# Designing a minibinder for a DUF4268 protein

Our target is a DUF4268 domain-containing protein from Crocinitomicaceae.

Target sequence: MLSKEEKKNLRIEFWNKLEKQLENITNPHGSKVKWMNYNTSVKHLYFRMEADEEGARLCIDLQFPDDGIRSLYWEQFLEFNNILTEKFKDLIWIESFEHTNGKTVSRISVSKDGCHLWNRDDWDKMHLFLKINFKKLDEFWTEFGEVFVNLK

Starting binder: MSELERRYEELYAEFKRLAEELRGNPRARDYARKVYAILESNPRPTRGIIRILEFFIEKLKKLQ

Predicted structure:
């Protein structure tokens, strides 16, 4: 059984190793990307990576405090459904849920199941999944992000 | 016809005219490919589709 401290250290190591794999990957224009803290240029719209006992996920999180604004962005993402499904297999669309911080969130995600953060033998495939999908998401945002930045 | 449908038809007609005028420009062909892919995904005139059409019309105008 892993201790709380052992789990904390494994989580730090997992993300540090992924960060090193990503550090030289640039966007389609050859510019640097802060993969671990992605700048969407839209406040309350975040691209996030998650890893836990369930697997690995790449998430688009809409955390706008105003429900009307959150719905506006959600509806705009729905207009890109065909383009997104060409890039990502088995997208999961969750219109609303309560995040652990108490905020209402809309989420679009792609997941890899059957892998486990506490199993180092799973890390290579979890890292590969996250890298491939985050690069695809960056390609999408490079092409279409301006449509969302100018949305009001 | 609703106001939304009228605005959609106006923008779609303008988009098609610009895309045809600029068909020799590879950037314009790429914009048209993107717009038609989006419209294929959502065949109804929505506020979201109107915003997308307006955005890409402005992109085409900058190529003129």
């Amino acid at each position: 059984m892993l201790s709380k401290e052992e789990k904390k250290n494994l989580r730090i190591e997992f993300w540090n190793k992924l960060e090193k794999q990503l550090e030289n990957i640039t966007n389609p224009h050859g510019s640097k990307v802060k993969w671990m803290n992605y700048n969407t240029s839209v406040k309350h719209l975040y691209f996030r990576m998650e890893a836990d006992e369930e697997g690995a996920r790449l998430c688009i999180d809409l955390q706008f405090p105003d429900d009307g604004i959150r719905s506006l962005y959600w509806e705009q993402f729905l207009e890109f459904n065909n383009i997104l499904t060409e890039k990502f297999k088995d997208l999961i669309w969750i219109e609303s849920f309560e995040h652990t911080n108490g905020k209402t969130v809309s989420r679009i995600s792609v997941s890899k199941d059957g892998c486990h953060l506490w199993n180092r033998d799973d890390w290579d495939k979890m890292h590969l999944f996250l890298k491939i999908n985050f690069k695809k998401l960056d390609e999408f945002w490079t092409e279409f992000g301006e449509v969302f930045v100018n949305l009001k | 016809m609703s106001e939304l449908e009228r605005r959609y038809e106006e923008l779609y007609a303008e988009f098609k005219r610009l895309a045809e005028e600029l068909r020799g420009n590879p950037r314009a062909r790429d914009y048209a490919r993107k717009v038609y892919a989006i419209l294929e995904s959502n065949p109804r005139p929505t506020r979201g589709i109107i915003r997308i059409l307006e955005f890409f019309i402005e992109k085409l105008k900058k190529l003129q």

Every structure and outcome here comes from computed models of the complex, and nothing has been measured.

## Side chains along helices 2 and 3

We begin with R51F. Effect on predicted affinity: essentially none. In the binder's third helix, Arg51 rests against the target's Leu151, while phenylalanine also reaches Val147 and Asn150. That wider contact brings no clear gain here.

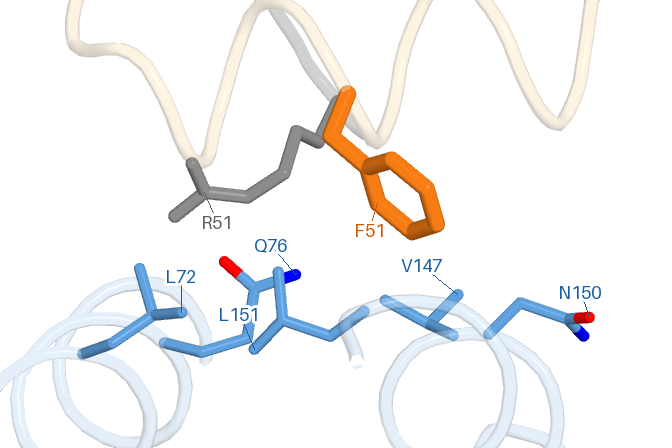
R51F beside the target's Val147, Asn150 and Leu151, with the old side chain gray, the new one orange and target residues blue. The close-ups each come from a single predicted structure, whose polar contacts are dashed; the discussion ignores those that don't recur across predictions.

With A37E in place, the target is predicted to be engaged about as well as by the parent sequence. Ala37, in helix 2, only grazes the target's Ile83. Glutamate adds a backbone hydrogen bond to Asn82 but sits near the like-charged Glu86, so gain and cost may cancel.

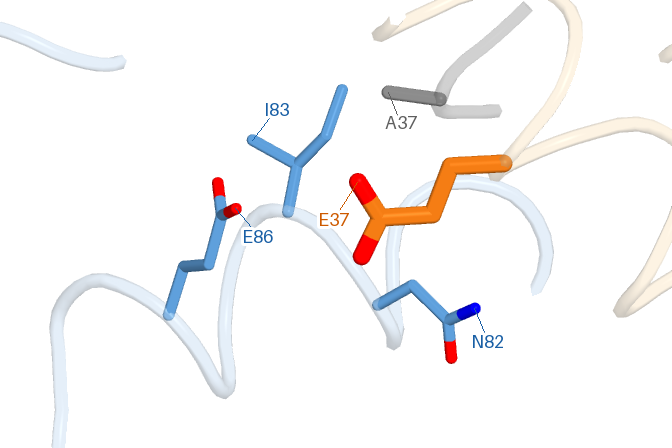
A37E near the target's Asn82, Ile83 and Glu86.

Think of I49Q as a neutral mutation for predicted binding. Ile49, in helix 3, leans on the target's Glu79, and glutamine hardly reaches it. That contact seems dispensable, or is offset by small gains elsewhere.

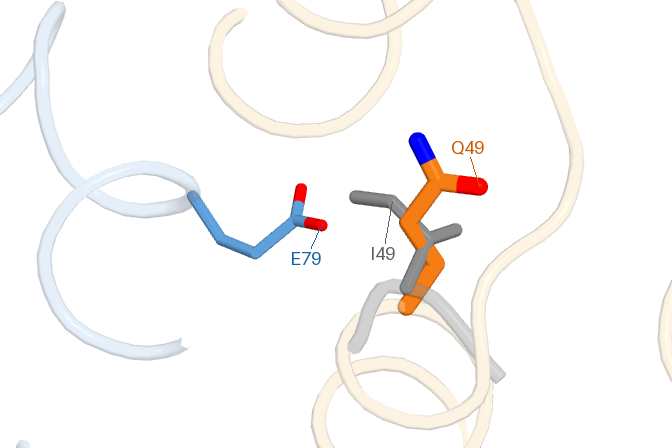
I49Q next to the target's Glu79.

As long as K34R, G48K and F55L are included, the binder is expected to fall far short of the parent sequence. Originally, Lys34 lies against the target's Glu143 and Phe144, Gly48 skims Gln76 and Glu79, and Phe55 meets Glu146. The variant cannot be placed reliably, and we cannot single out a culprit.

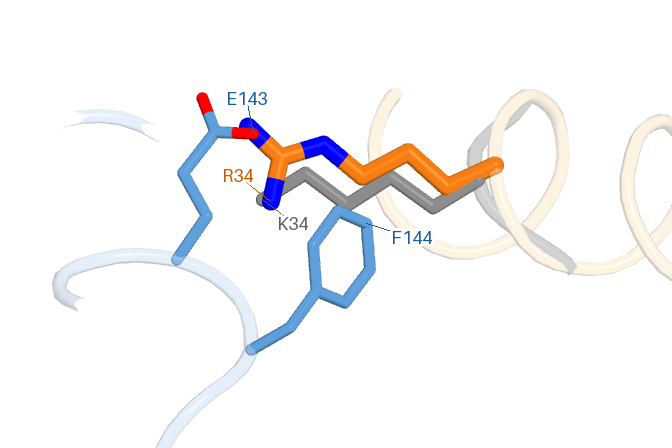
K34R by the target's Glu143 and Phe144, with the variant laid onto the earlier design's pose.

Following I38F, the binder is predicted to bind more weakly. Ile38, in helix 2, nestles against the target's Phe80 and Phe144. With phenylalanine, the binding arrangement becomes uncertain, perhaps because the ring is too bulky for this hydrophobic spot.

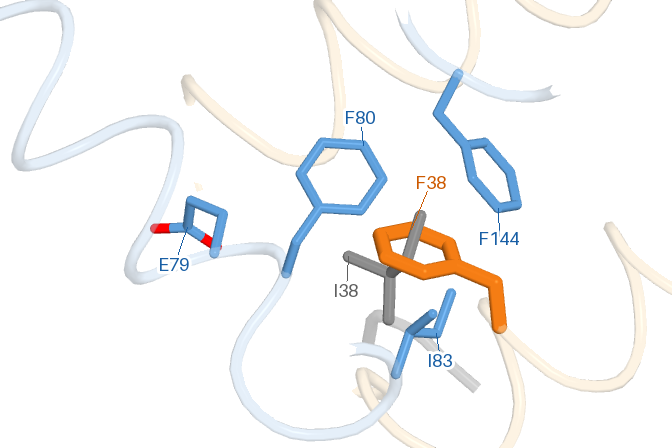
I38F near the target's Phe80, Ile83 and Phe144.

It seems that S41L is unfavorable to predicted binding. Ser41, further along helix 2, hydrogen-bonds to the backbone of the target's Asn82. Leucine is larger and has no hydroxyl, and either difference could explain why no dependable pose emerges.

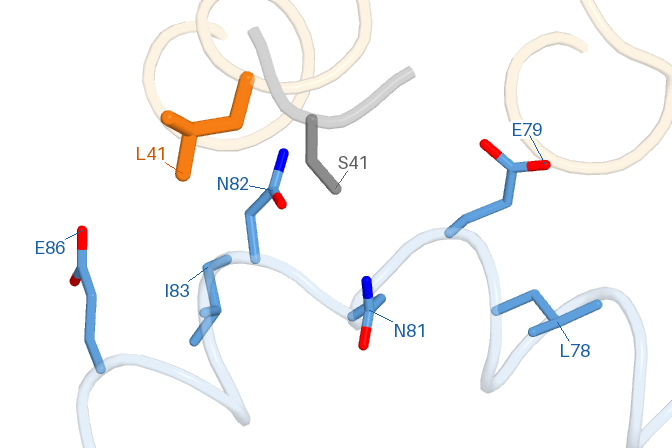
S41L beside the target's Asn81, Asn82 and Ile83.

Now take R51E, I52W and F55Y together. Effect on predicted affinity: strongly detrimental. In the parent sequence, these helix 3 positions touch the target's Leu151, its Phe80 and Val147, and its Glu146, respectively. The variant has no trustworthy pose; added charge or bulk could be responsible, but we cannot separate them.

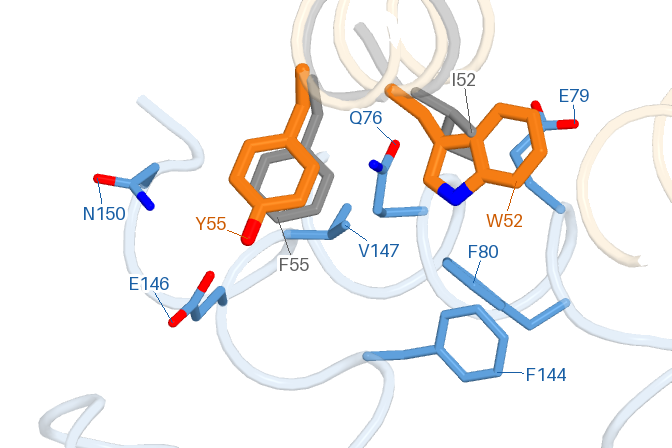
I52W and F55Y near the target's Phe80, Glu146 and Val147, with the variant laid onto the earlier design's pose.

## The target's C-terminal region, and the binder's helix 1

With F56Y in place, the modelled binder engages the target better than the parent sequence does. Phe56, in helix 3, has no lasting target contact, whereas tyrosine settles against the target's Val147. The hydroxyl may suit a spot bordered by acidic side chains. This variant becomes our parent sequence.

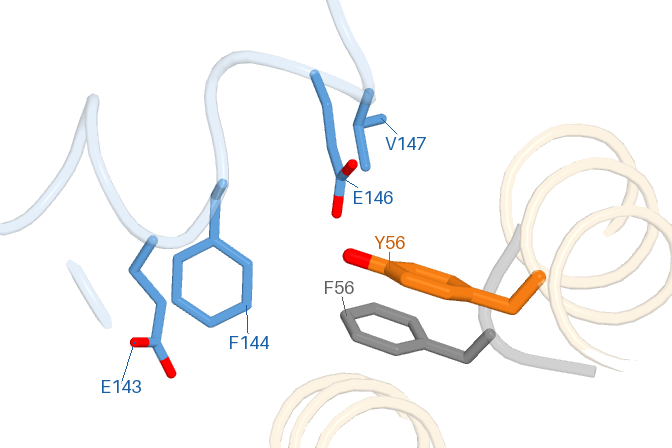
F56Y near the target's Glu143, Glu146 and Val147.

We return to R51F, and you can think of it as an upgrade to predicted binding. Here Arg51 touches the target's Leu72 and hydrogen-bonds to Gln76; phenylalanine trades those for Val147, Asn150 and Leu151. The ring made these same contacts when it was neutral, so the benefit apparently depends on Tyr56, though the contacts don't show why. We keep it.

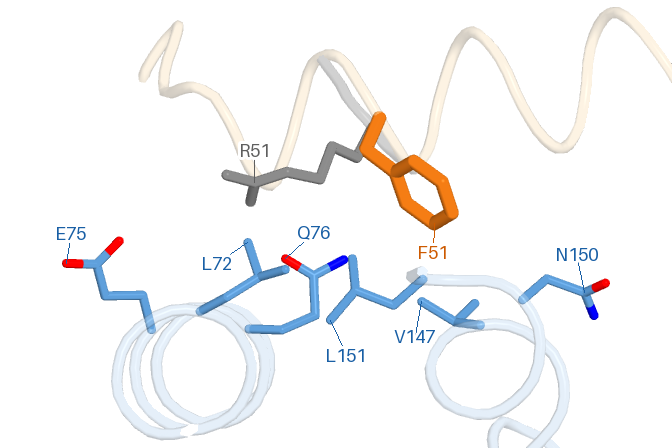
R51F among the target's Leu72, Gln76, Val147, Asn150 and Leu151.

As long as L4I is the only new mutation, the binder is expected to track the parent sequence closely. Neither side chain at this helix 1 position holds a contact with the target, and we leave the leucine alone.

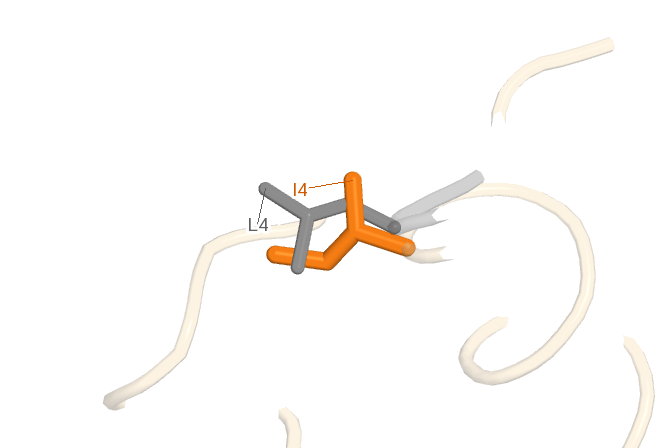
L4I, with no target residue close enough to be drawn.

Following F55H, predicted binding is much weaker. The binder's Phe55 now spreads across the target's Glu146, Val147 and Asn150. With histidine, the complex cannot be modelled convincingly, which suggests that a smaller, more polar ring covers this surface poorly.

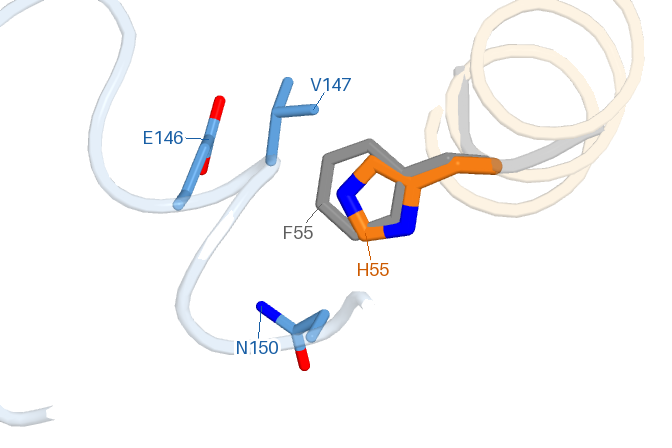
F55H by the target's Glu146, Val147 and Asn150, with the variant laid onto the earlier design's pose.

It seems that K59V is highly unfavorable to predicted binding. Lys59, late in helix 3, forms a salt bridge with the target's Glu146. The short, uncharged valine loses touch with the target, and the binder's Phe55 also slips off Val147.

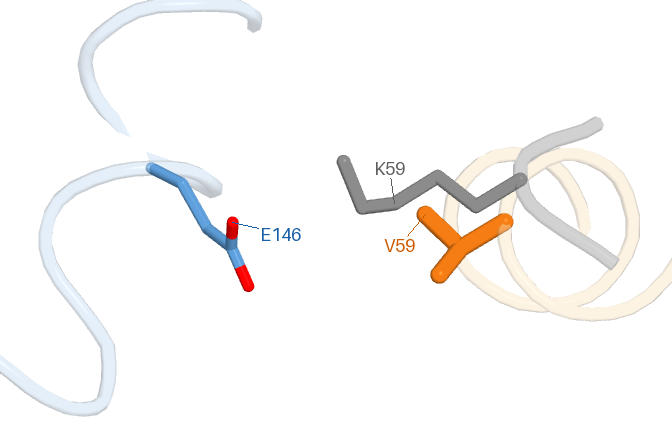
K59V near the target's Glu146.

At the same position comes K59F. Effect on predicted affinity: detrimental, though less so than valine. The ring only brushes the target's Glu146, and the binder's Tyr56 gains a contact with that residue. Both replacements give up the salt bridge, so the positive charge probably matters.

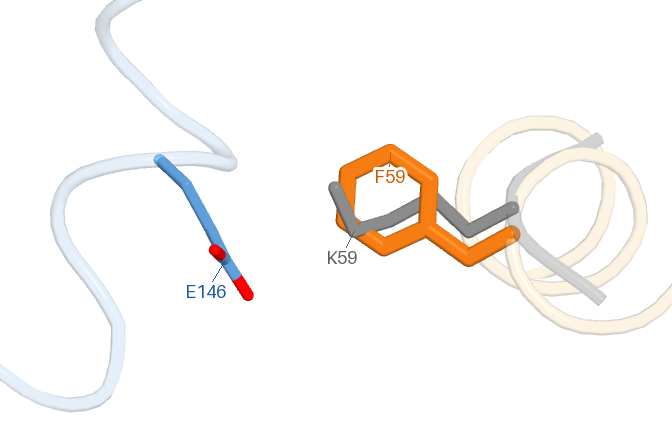
K59F near the target's Glu146.

## Around the target's Glu79

With T46S, G48N and I49K in place, the target is predicted to be engaged far better than by the parent sequence. In the loop before helix 3, serine keeps threonine's hydrogen bond to the target's Glu79. Where Gly48 made only glancing contact, asparagine hydrogen-bonds to the target's Gln76 and Leu72 backbone, and lies against Glu75 and Glu79. Lys49 still leans on Glu79, as isoleucine did, and adds a salt bridge.

Hydrogen-bond donors and a positive charge plausibly suit this acidic patch, even though the binder's Ile52 leaves the target's Phe80. No mutation can take the credit alone, and all three go forward.

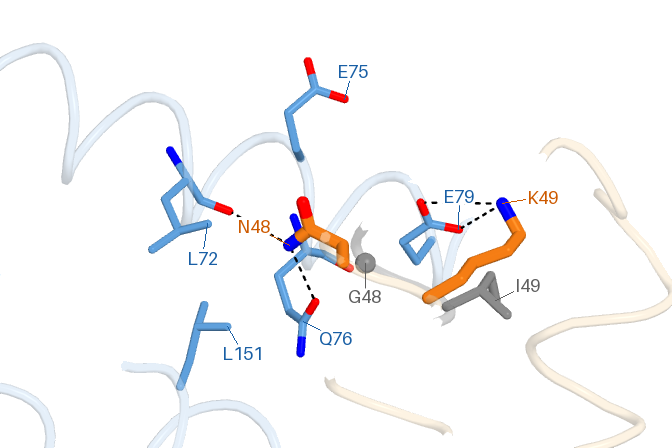
G48N and I49K facing the target's Leu72, Glu75, Gln76 and Glu79.

## Helix 2 and position 51

Think of K34R, A37R and F51R together as a large downgrade to predicted binding. Arg34 keeps lysine's contacts with the target's Glu143 and Phe144, adding a hydrogen bond to the Glu143 backbone. Arg37 touches Ile83, as alanine did, and forms salt bridges with Glu86 and Glu143. But Arg51 gives up most of the ring's hold on Val147, Asn150 and Leu151. That loss may outweigh the new bonds, although this variant cannot prove it.

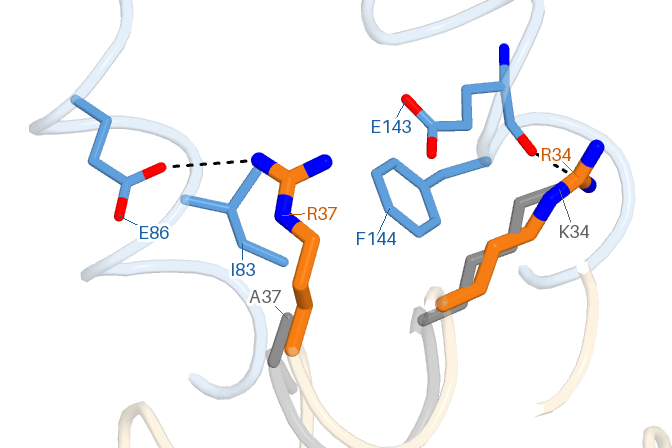
K34R and A37R near the target's Ile83, Glu86, Glu143 and Phe144.

As long as F51E is included, the binder is expected to underperform the parent sequence by a wide margin. Glutamate leaves the target's Val147 and Asn150 and scarcely reaches Leu151. As in the previous variant, the binder's Asn48 also loses its bond to the target's Leu72 backbone. In this background, the ring may both cover a hydrophobic patch and steady the start of helix 3.

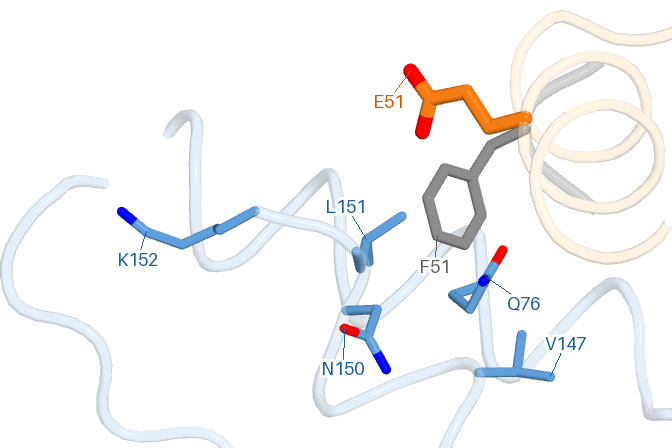
F51E near the target's Val147, Asn150 and Leu151.

Following L39K, the binder is predicted to bind more strongly. Neither leucine nor lysine at this helix 2 position makes steady contact with the target, so the effect looks indirect. The binder's Lys34 regains a salt bridge with the target's Glu146, and Ser41 adds hydrogen bonds to the backbone of Glu79 and Phe80. Helix 2 may sit a little differently, and we keep the mutation.

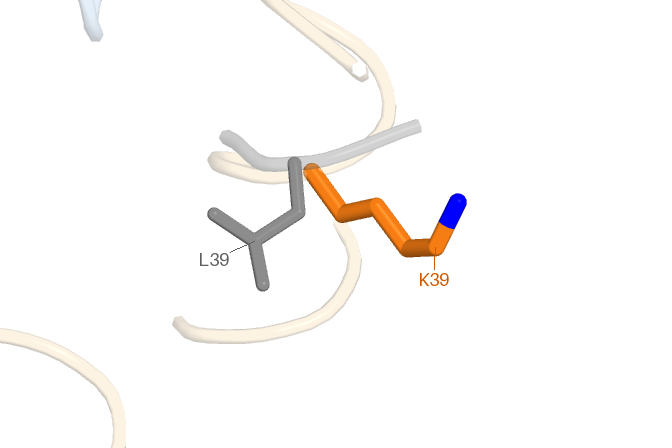
L39K, with no target residue close enough to be drawn.

## What this target wants

Our best design carries L39K, T46S, G48N, I49K, R51F and F56Y. It is predicted to bind far better than the starting binder, with a confidently modelled interface.

Final binder: MSELERRYEELYAEFKRLAEELRGNPRARDYARKVYAIKESNPRPSRNKIFILEFYIEKLKKLQ

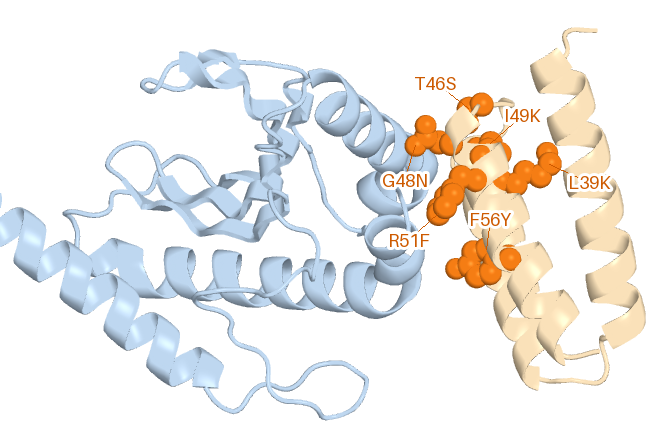
The final complex, with the target pale blue, the binder pale orange and side chains that differ from the start as orange spheres.

The predictions favor hydrophobic contacts bordered by polar and positive side chains. On helix 2, that means isoleucine at binder position 38, against the target's Phe80 and Phe144, and a small serine at 41, bonding to the target backbone from Glu79 to Ile83. On helix 3, they favor phenylalanines at 51 and 55 and tyrosine at 56, together covering the target's Glu146, Val147, Asn150 and Leu151.

For the target's acidic residues, the models favor Lys59 opposite Glu146, and Ser46, Asn48 and Lys49 as a group around Glu79. The binder's Arg33 and Lys34 also pair with the target's Glu143 and Glu146, while Lys39 seems to help indirectly.

The predictions argue against phenylalanine at binder position 38, leucine at 41, histidine at 55 and losing the charge at 59. Once Tyr56 is present, they also disfavor a charged residue at 51, a position where the same mutation can fare differently as the rest of the binder changes.